# Side-chain changes at a nanobody interface with MutH

MutH is an endonuclease of DNA mismatch repair in Gammaproteobacteria. The site examined here combined helical segments near both ends of its sequence with neighbouring strand and loop residues, and the binder was a 121-residue nanobody. All structures were modelled, and effects on binding were predicted from those models rather than measured.

Target sequence: MQPPDTAPATPEELLARSYRIAGLSLGELAELAHVAIPENLQRHKGWPGMLIEKWLGATAGSKPQQDFPELGVELKTIPIDGNFNPLETTYVCYAPLISKPGTTWQTSNVRNKLQQVLWVPLEGDRAIPLAQRRVATAFFWQPDAREDAILQKDWEELTEMIVLGEVEKITARLGQALHIRPKAASGNVLTDAFDADGQKIKTRPRGFYLRTSFTGAVLHRHFT

Starting nanobody: DVQLVESGGGLVQPGGSLRLSCAASGFTLSRYATGWFRQAPGKEREFIGAIESYGGSTYYEVSEKGRFTISRDNSKNTLYLQMNSLRPEDTAVYYCAADLLGKFSGIGFYWGQGTLVTVSS

Predicted complex (target, then binder):
Amino acid sequence: MQPPDTAPATPEELLARSYRIAGLSLGELAELAHVAIPENLQRHKGWPGMLIEKWLGATAGSKPQQDFPELGVELKTIPIDGNFNPLETTYVCYAPLISKPGTTWQTSNVRNKLQQVLWVPLEGDRAIPLAQRRVATAFFWQPDAREDAILQKDWEELTEMIVLGEVEKITARLGQALHIRPKAASGNVLTDAFDADGQKIKTRPRGFYLRTSFTGAVLHRHFT
Amino acid sequence: DVQLVESGGGLVQPGGSLRLSCAASGFTLSRYATGWFRQAPGKEREFIGAIESYGGSTYYEVSEKGRFTISRDNSKNTLYLQMNSLRPEDTAVYYCAADLLGKFSGIGFYWGQGTLVTVSS
């Protein structure tokens, strides 16, 4: 059993690939793929997602496009506990700190990244050694009308704060389902933004993330 | 208790057909993704295909598409695998599997005990 060399041609093929790896450990998948296992995730937070991308046939070297651009599918790994509760927020995309005129929820990168998702839950309990953590069965998700409305409201409110020069006032407590956090970047990279007086400032890059309460509802709705 | 029991295995000649059954107890099949795997001696377990919960959409490993058909009878809580045009390389133990995440068991699929299919002249 080896990682595929090609992207899946259909959503059905993608799902079948996810079923073949369900119940396998990250250690087994890494060994079969000839990938080194990091000692821990502190400096390798993206490693489990990268391993799963390899096994599902996400195209190598192509970021920041969708993981499966010909299918319009984004892959999201999500660490869970023994009750299938998510253990971490889920990164979606960078938050633009300088907005173009005319950007709407319908044209936003957040909506584009969330309109078709393959969720891949992973064991994430820290008591389980990394190599022994197992991959759960994957499932497709699209926001329903209620979920989309919540995400839209959050996006509009957060984006309005950015437009008004209030990026430094945004805390992780703002937003019901979608929130903004500093995006950890290599080194001390800063990016441009504007303050409330319209003056150009430097600040840490920001990302949009989904709260665990939102992703928890997605998981439990799927499995109940 | 949760249980999956496969039946219908046996000896069949090349080119023949066979239908496997998987009776489920302790849970409702239609609420979970369920499917079939097989394992030949000395080989790793292979995915054959699955049927999704509720909507009943089916997915097959590409090489098996057209020869094998998965179906479900909700009134009997039973999953089926219809196998046609059988070949000697189809000889394996066939396993019923269910994705019981969140309700009854751990990660991945819950497995039945398997039923042996032998394709030989």

Residues were numbered sequentially along each chain, without an antibody numbering scheme. In the starting model, the nanobody's third binding loop, CDR3, met the target through D99, L101, I107 and F109. A50 and Y59 of CDR2 and framework residue F47 lay against the target's N-terminal helix, while framework residue E44 hydrogen-bonded to the backbone of target M1.

## Loop positions in CDR2 and CDR3

Round 1 changed S to P at position 53 in CDR2 and S to G at position 105 in CDR3. Against the starting design, the pair was predicted to give a better binder. Neither position held a steady target contact before or after, so contacts did not explain the gain. Proline restricts the backbone and glycine frees it, so loop shape may have been involved. Both changes entered the working design, the best variant so far.

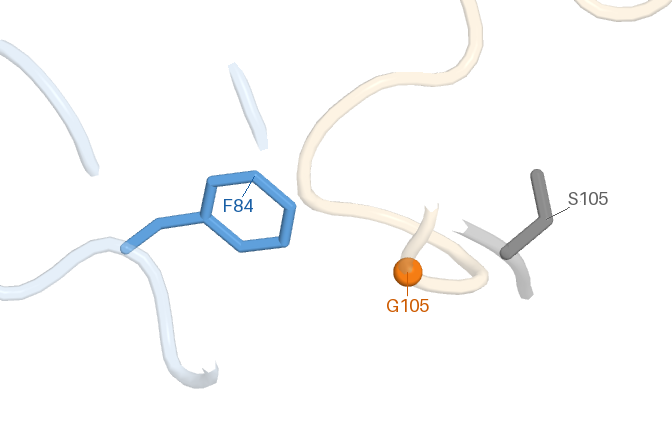
S to G at position 105 near target F84, with the old residue gray, the new one orange and the target blue. Each close-up shows one of several predicted models, with close polar atoms joined by dashes; some don't hold up in repeat predictions, and the text doesn't count them.

## CDR3 and the surface beneath it

Round 2 changed L to S at position 101. Following this change, the target was expected to be bound far worse than by the working design. The leucine had rested against target F84, A136 and F223, and the variant could not be placed reliably. A small, polar serine probably could not cover this hydrophobic patch, and leucine was retained.

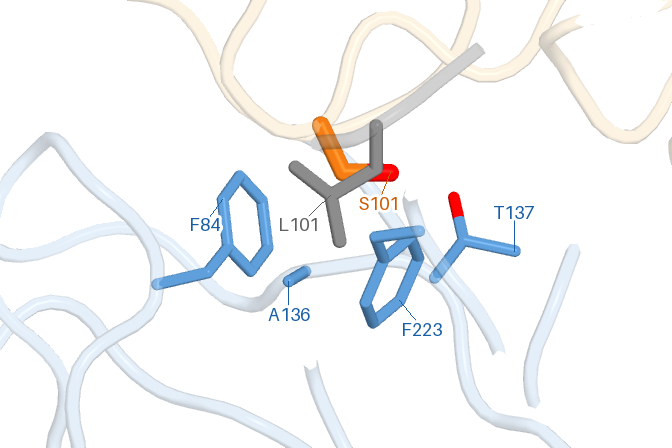
L to S at position 101, with target F84, A136, T137 and F223.

Round 3 changed K to L at position 103, G to Y at 105 and I to V at 107. When these were introduced, predicted binding was greatly weakened. Binder I107 had packed against target E123, R134 and A136, whereas K103 only grazed target F223 and G105 had no steady partner. No dependable binding geometry emerged. Shorter reach at 107 or lost flexibility at 105 might have contributed, but the effects were inseparable, and the set was dropped.

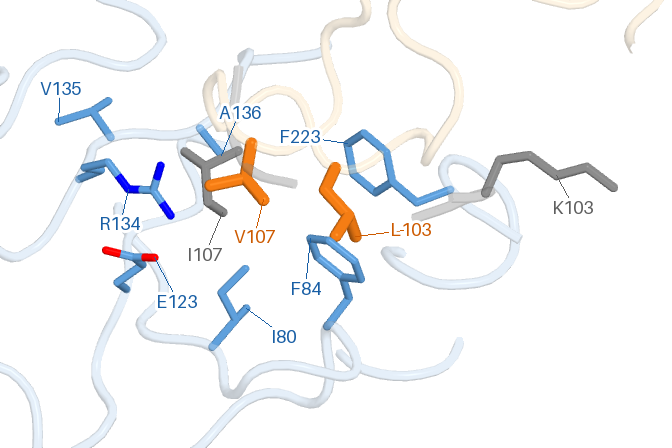
I to V at 107 and K to L at 103, overlaid on the earlier pose with target F84, E123, R134, A136 and F223.

Round 4 changed D to T at position 99 and G to Y at 108. Relative to the working design, the pair made the modelled interaction far weaker. The aspartate had hydrogen-bonded to target T137, and the glycine had lightly touched target A22, G23 and V135 through T137. The variant's placement was uncertain. A disturbed hydrogen bond and crowding by tyrosine were both plausible causes, and neither change was kept.

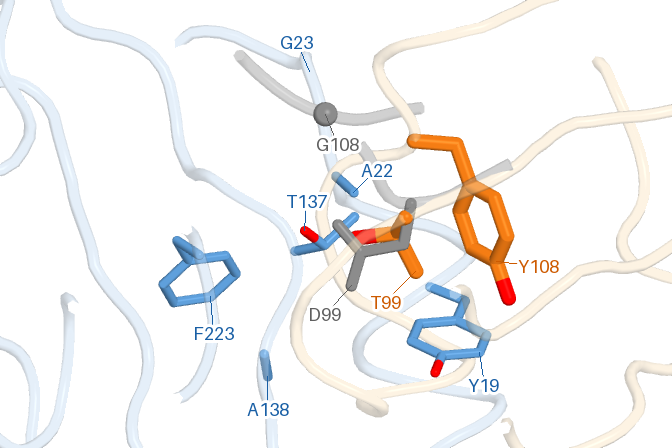
G to Y at 108 and D to T at 99, overlaid on the earlier pose with target Y19, A22, G23 and T137.

Round 5 changed only D to Y at position 99. This was predicted to leave the nanobody a far poorer binder than the working design. The contact with target T137 gave way to a poorly defined complex, suggesting that a bulky ring could not replace the short, hydrogen-bonding carboxylate. Aspartate stayed.

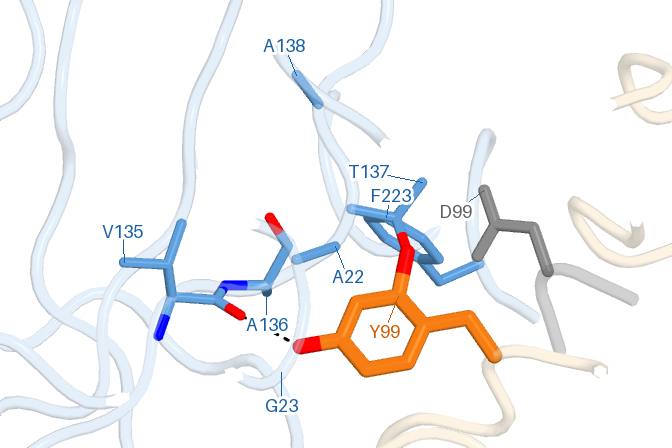
D to Y at position 99, with target A22, G23, T137 and F223.

Round 6 changed F to V at position 109, after which the target was expected to be bound far worse. The phenylalanine had bridged target Y19 in the helix and the loop residues A22 and T137. Valine, which yielded no reliable complex, probably offered too little surface to span them, and was discarded.

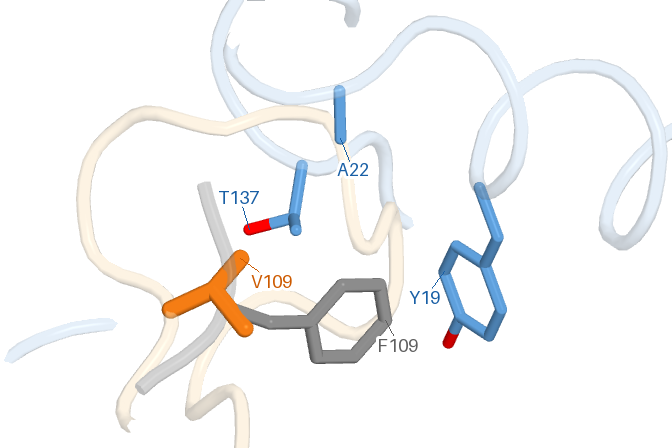
F to V at position 109, overlaid on the earlier pose with target Y19, A22 and T137.

Round 7 changed F to M at the same position. With methionine in the working design, computed binding was greatly weakened. Although longer than valine and also hydrophobic, it gave no settled arrangement against target Y19, A22 and T137. Together, the two substitutions suggested that the flat, rigid ring mattered beyond hydrophobicity alone. F109 was retained.

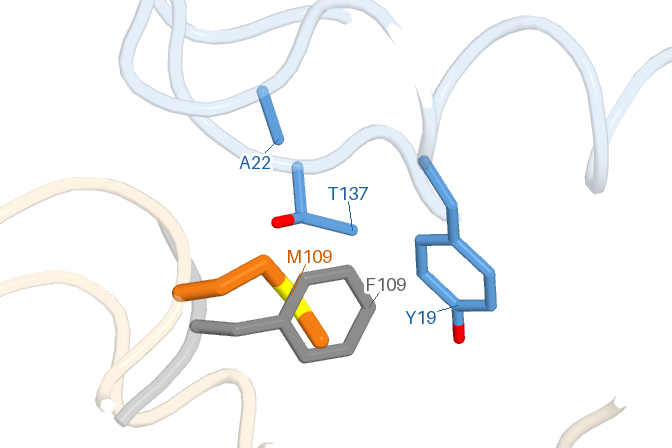
F to M at position 109, with target Y19, A22 and T137.

## The patch around target F84 and F223

Round 8 changed L to F at position 101, K to W at 103 and G to Y at 105. Relative to the working design, these made the predicted interaction far weaker. Binder L101 had fitted against target F84, A136 and F223, with K103 at the margin and G105 making no steady contact. The variant lacked a convincing pose and was set aside. Three added aromatic side chains may have crowded the patch or reshaped CDR3, although none was tested alone.

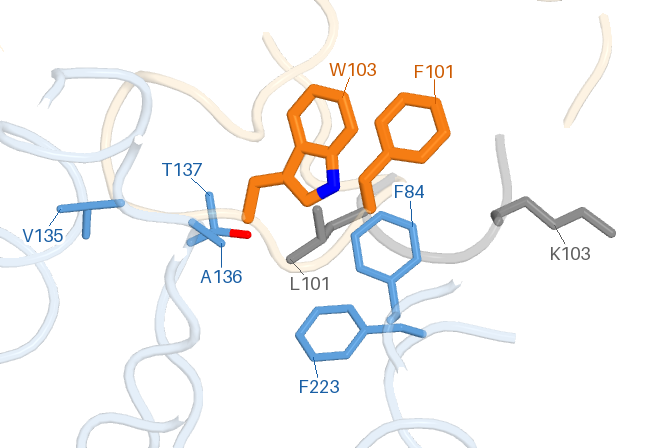
K to W at 103 and L to F at 101, overlaid on the earlier pose with target F84, A136 and F223.

Round 9 changed G to R at position 55 in CDR2, together with G to R at 102 and F to T at 104 in CDR3. The combination was predicted to give a better binder than the working design. Where G102 had only brushed target F84, R102 packed against target F223 and hydrogen-bonded to its backbone. Binder Y54 also gained packing against target T224 and a hydrogen bond to its backbone. Positions 55 and 104 made no steady contact in either form. The added contacts with the target's C-terminus may have helped, but no single change could be credited. All three were carried forward.

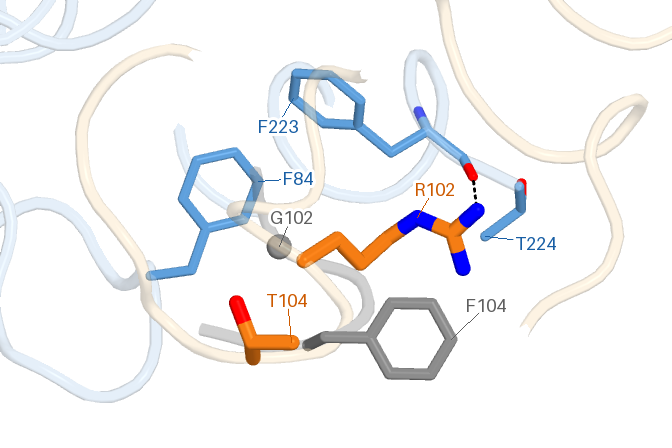
G to R at 102 and F to T at 104, with target F84, F223 and T224.

## CDR1 and the surface around target Y19

Round 10 changed R to P at position 31 in CDR1 and F to M at 109. Following these changes, the target was expected to be bound far worse than by the working design. Binder R31 had made only glancing contact with target F223, while F109 had covered target Y19, A22 and T137. The variant could not be positioned with confidence and was dropped. Methionine alone had sufficed for a large loss in round 7, so the proline's effect remained unknown.

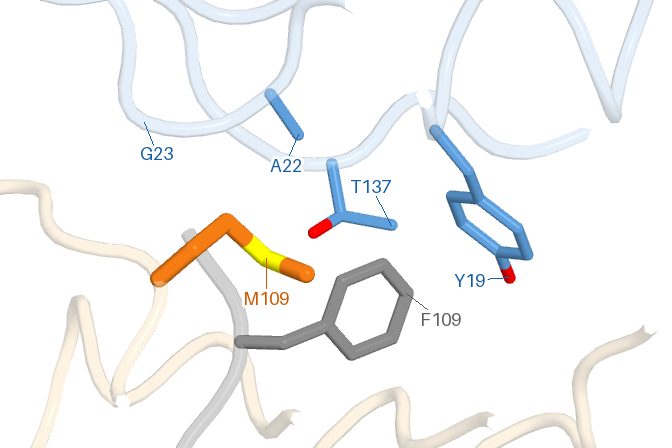
F to M at position 109, with target Y19, A22, G23 and T137.

Round 11 changed A to V at position 33 in CDR1. When this was introduced, predicted binding improved. Alanine had made no steady contact, whereas valine reached target Y19, probably because its two extra methyl groups filled space beside the ring. The gain came even though binder Y54 no longer packed against target T224. V33 joined the working design.

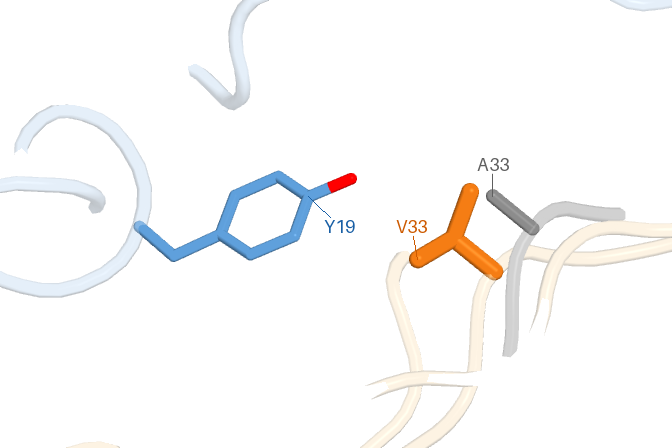
A to V at position 33, with target Y19.

## Loop contacts across the site

Round 12 changed R to L at position 102 and I to D at 107. Relative to the working design, the pair made the computed interaction far weaker. Binder R102 had by then been lying against target F84 and F223, and I107 against target E123, R134 and A136. No trustworthy pose was found, and the pair was rejected. Aspartate might have lost nonpolar packing and been repelled by target E123, despite the nearby arginine, but its effect was not isolated.

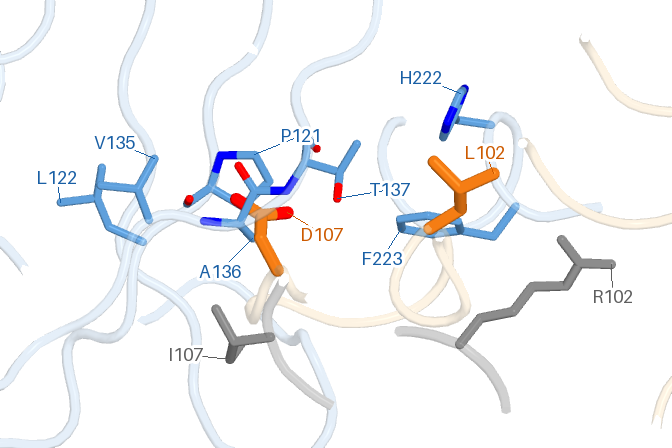
I to D at 107 and R to L at 102, overlaid on the earlier pose with target V135, A136, H222 and F223.

Round 13 changed R back to G at position 102 and K to L at 103. Against the working design, these were predicted to yield a better binder. Glycine only skimmed target F84, F223 and T224, giving up the arginine's packing, and neither residue at 103 had a steady partner. The contacts therefore did not explain the gain. The result did suggest that R102 was dispensable and that L103 alone was unlikely to account for round 3. Both changes were kept.

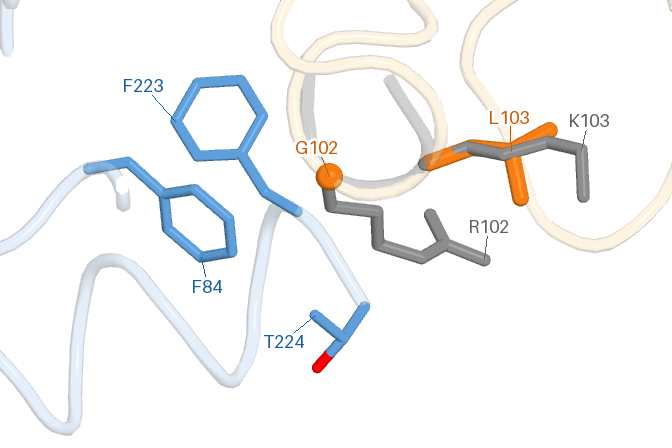
R to G at 102 and K to L at 103, with target F84, F223 and T224.

Round 14 changed Y to E at position 32 in CDR1, Y to K at 59 in CDR2 and I to E at 107 in CDR3. Afterwards, the target was expected to be bound far worse than by the working design. Binder Y32 had grazed target F223, Y59 had lain against target E12 and L15, and I107 against target E123, R134 and A136. The variant had no well-defined placement and was not adopted. Charged replacements probably sacrificed nonpolar packing, although their separate contributions were unresolved.

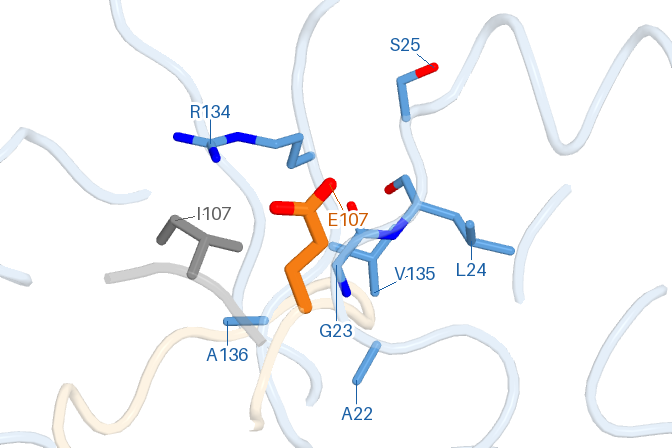
I to E at position 107, overlaid on the earlier pose with target G23, R134, V135 and A136.

## The interface as a whole

The best design came from round 13 and was predicted to bind far better than the start. It differed by V33, P53, R55, L103, T104 and G105, of which only V33 made steady target contact in the confidently modelled interface.

Final nanobody: DVQLVESGGGLVQPGGSLRLSCAASGFTLSRYVTGWFRQAPGKEREFIGAIEPYRGSTYYEVSEKGRFTISRDNSKNTLYLQMNSLRPEDTAVYYCAADLLGLTGGIGFYWGQGTLVTVSS

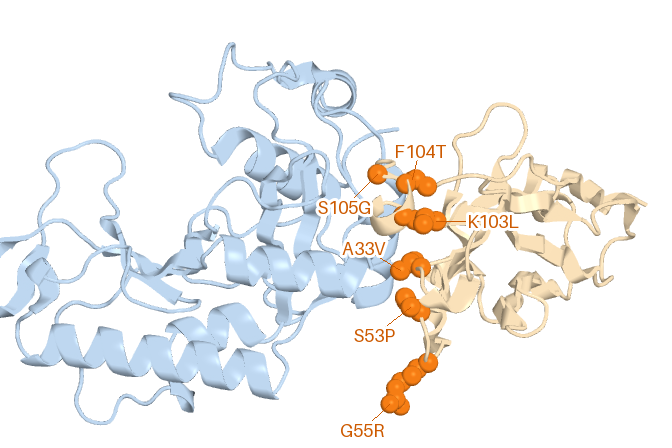
The final complex, with the target pale blue, the binder pale orange and side chains that differ from the start as orange spheres.

The predictions favored a binder that surrounded target Y19 with nonpolar side chains: valine at 33 and an aromatic ring at 109, alongside F47 and A50. Binder Y59 covered target E12 and L15. Two untested framework residues added polar contacts, E44 to the backbone of target M1 and E61 through a salt bridge with target R20.

In CDR3, they also favored leucine at 101 against target F84 and F223, and aspartate at 99 against target T137, although the final model showed packing there without the earlier hydrogen bond. Isoleucine appeared preferable at 107, on evidence from combined changes only. The substitutions to avoid were serine at 101, valine or methionine at 109 and tyrosine at 99, along with combinations that added aromatic bulk to CDR3 or placed charges at 59 or 107. Predicted gains came from adjusting positions around these central contacts while preserving the residues that made them.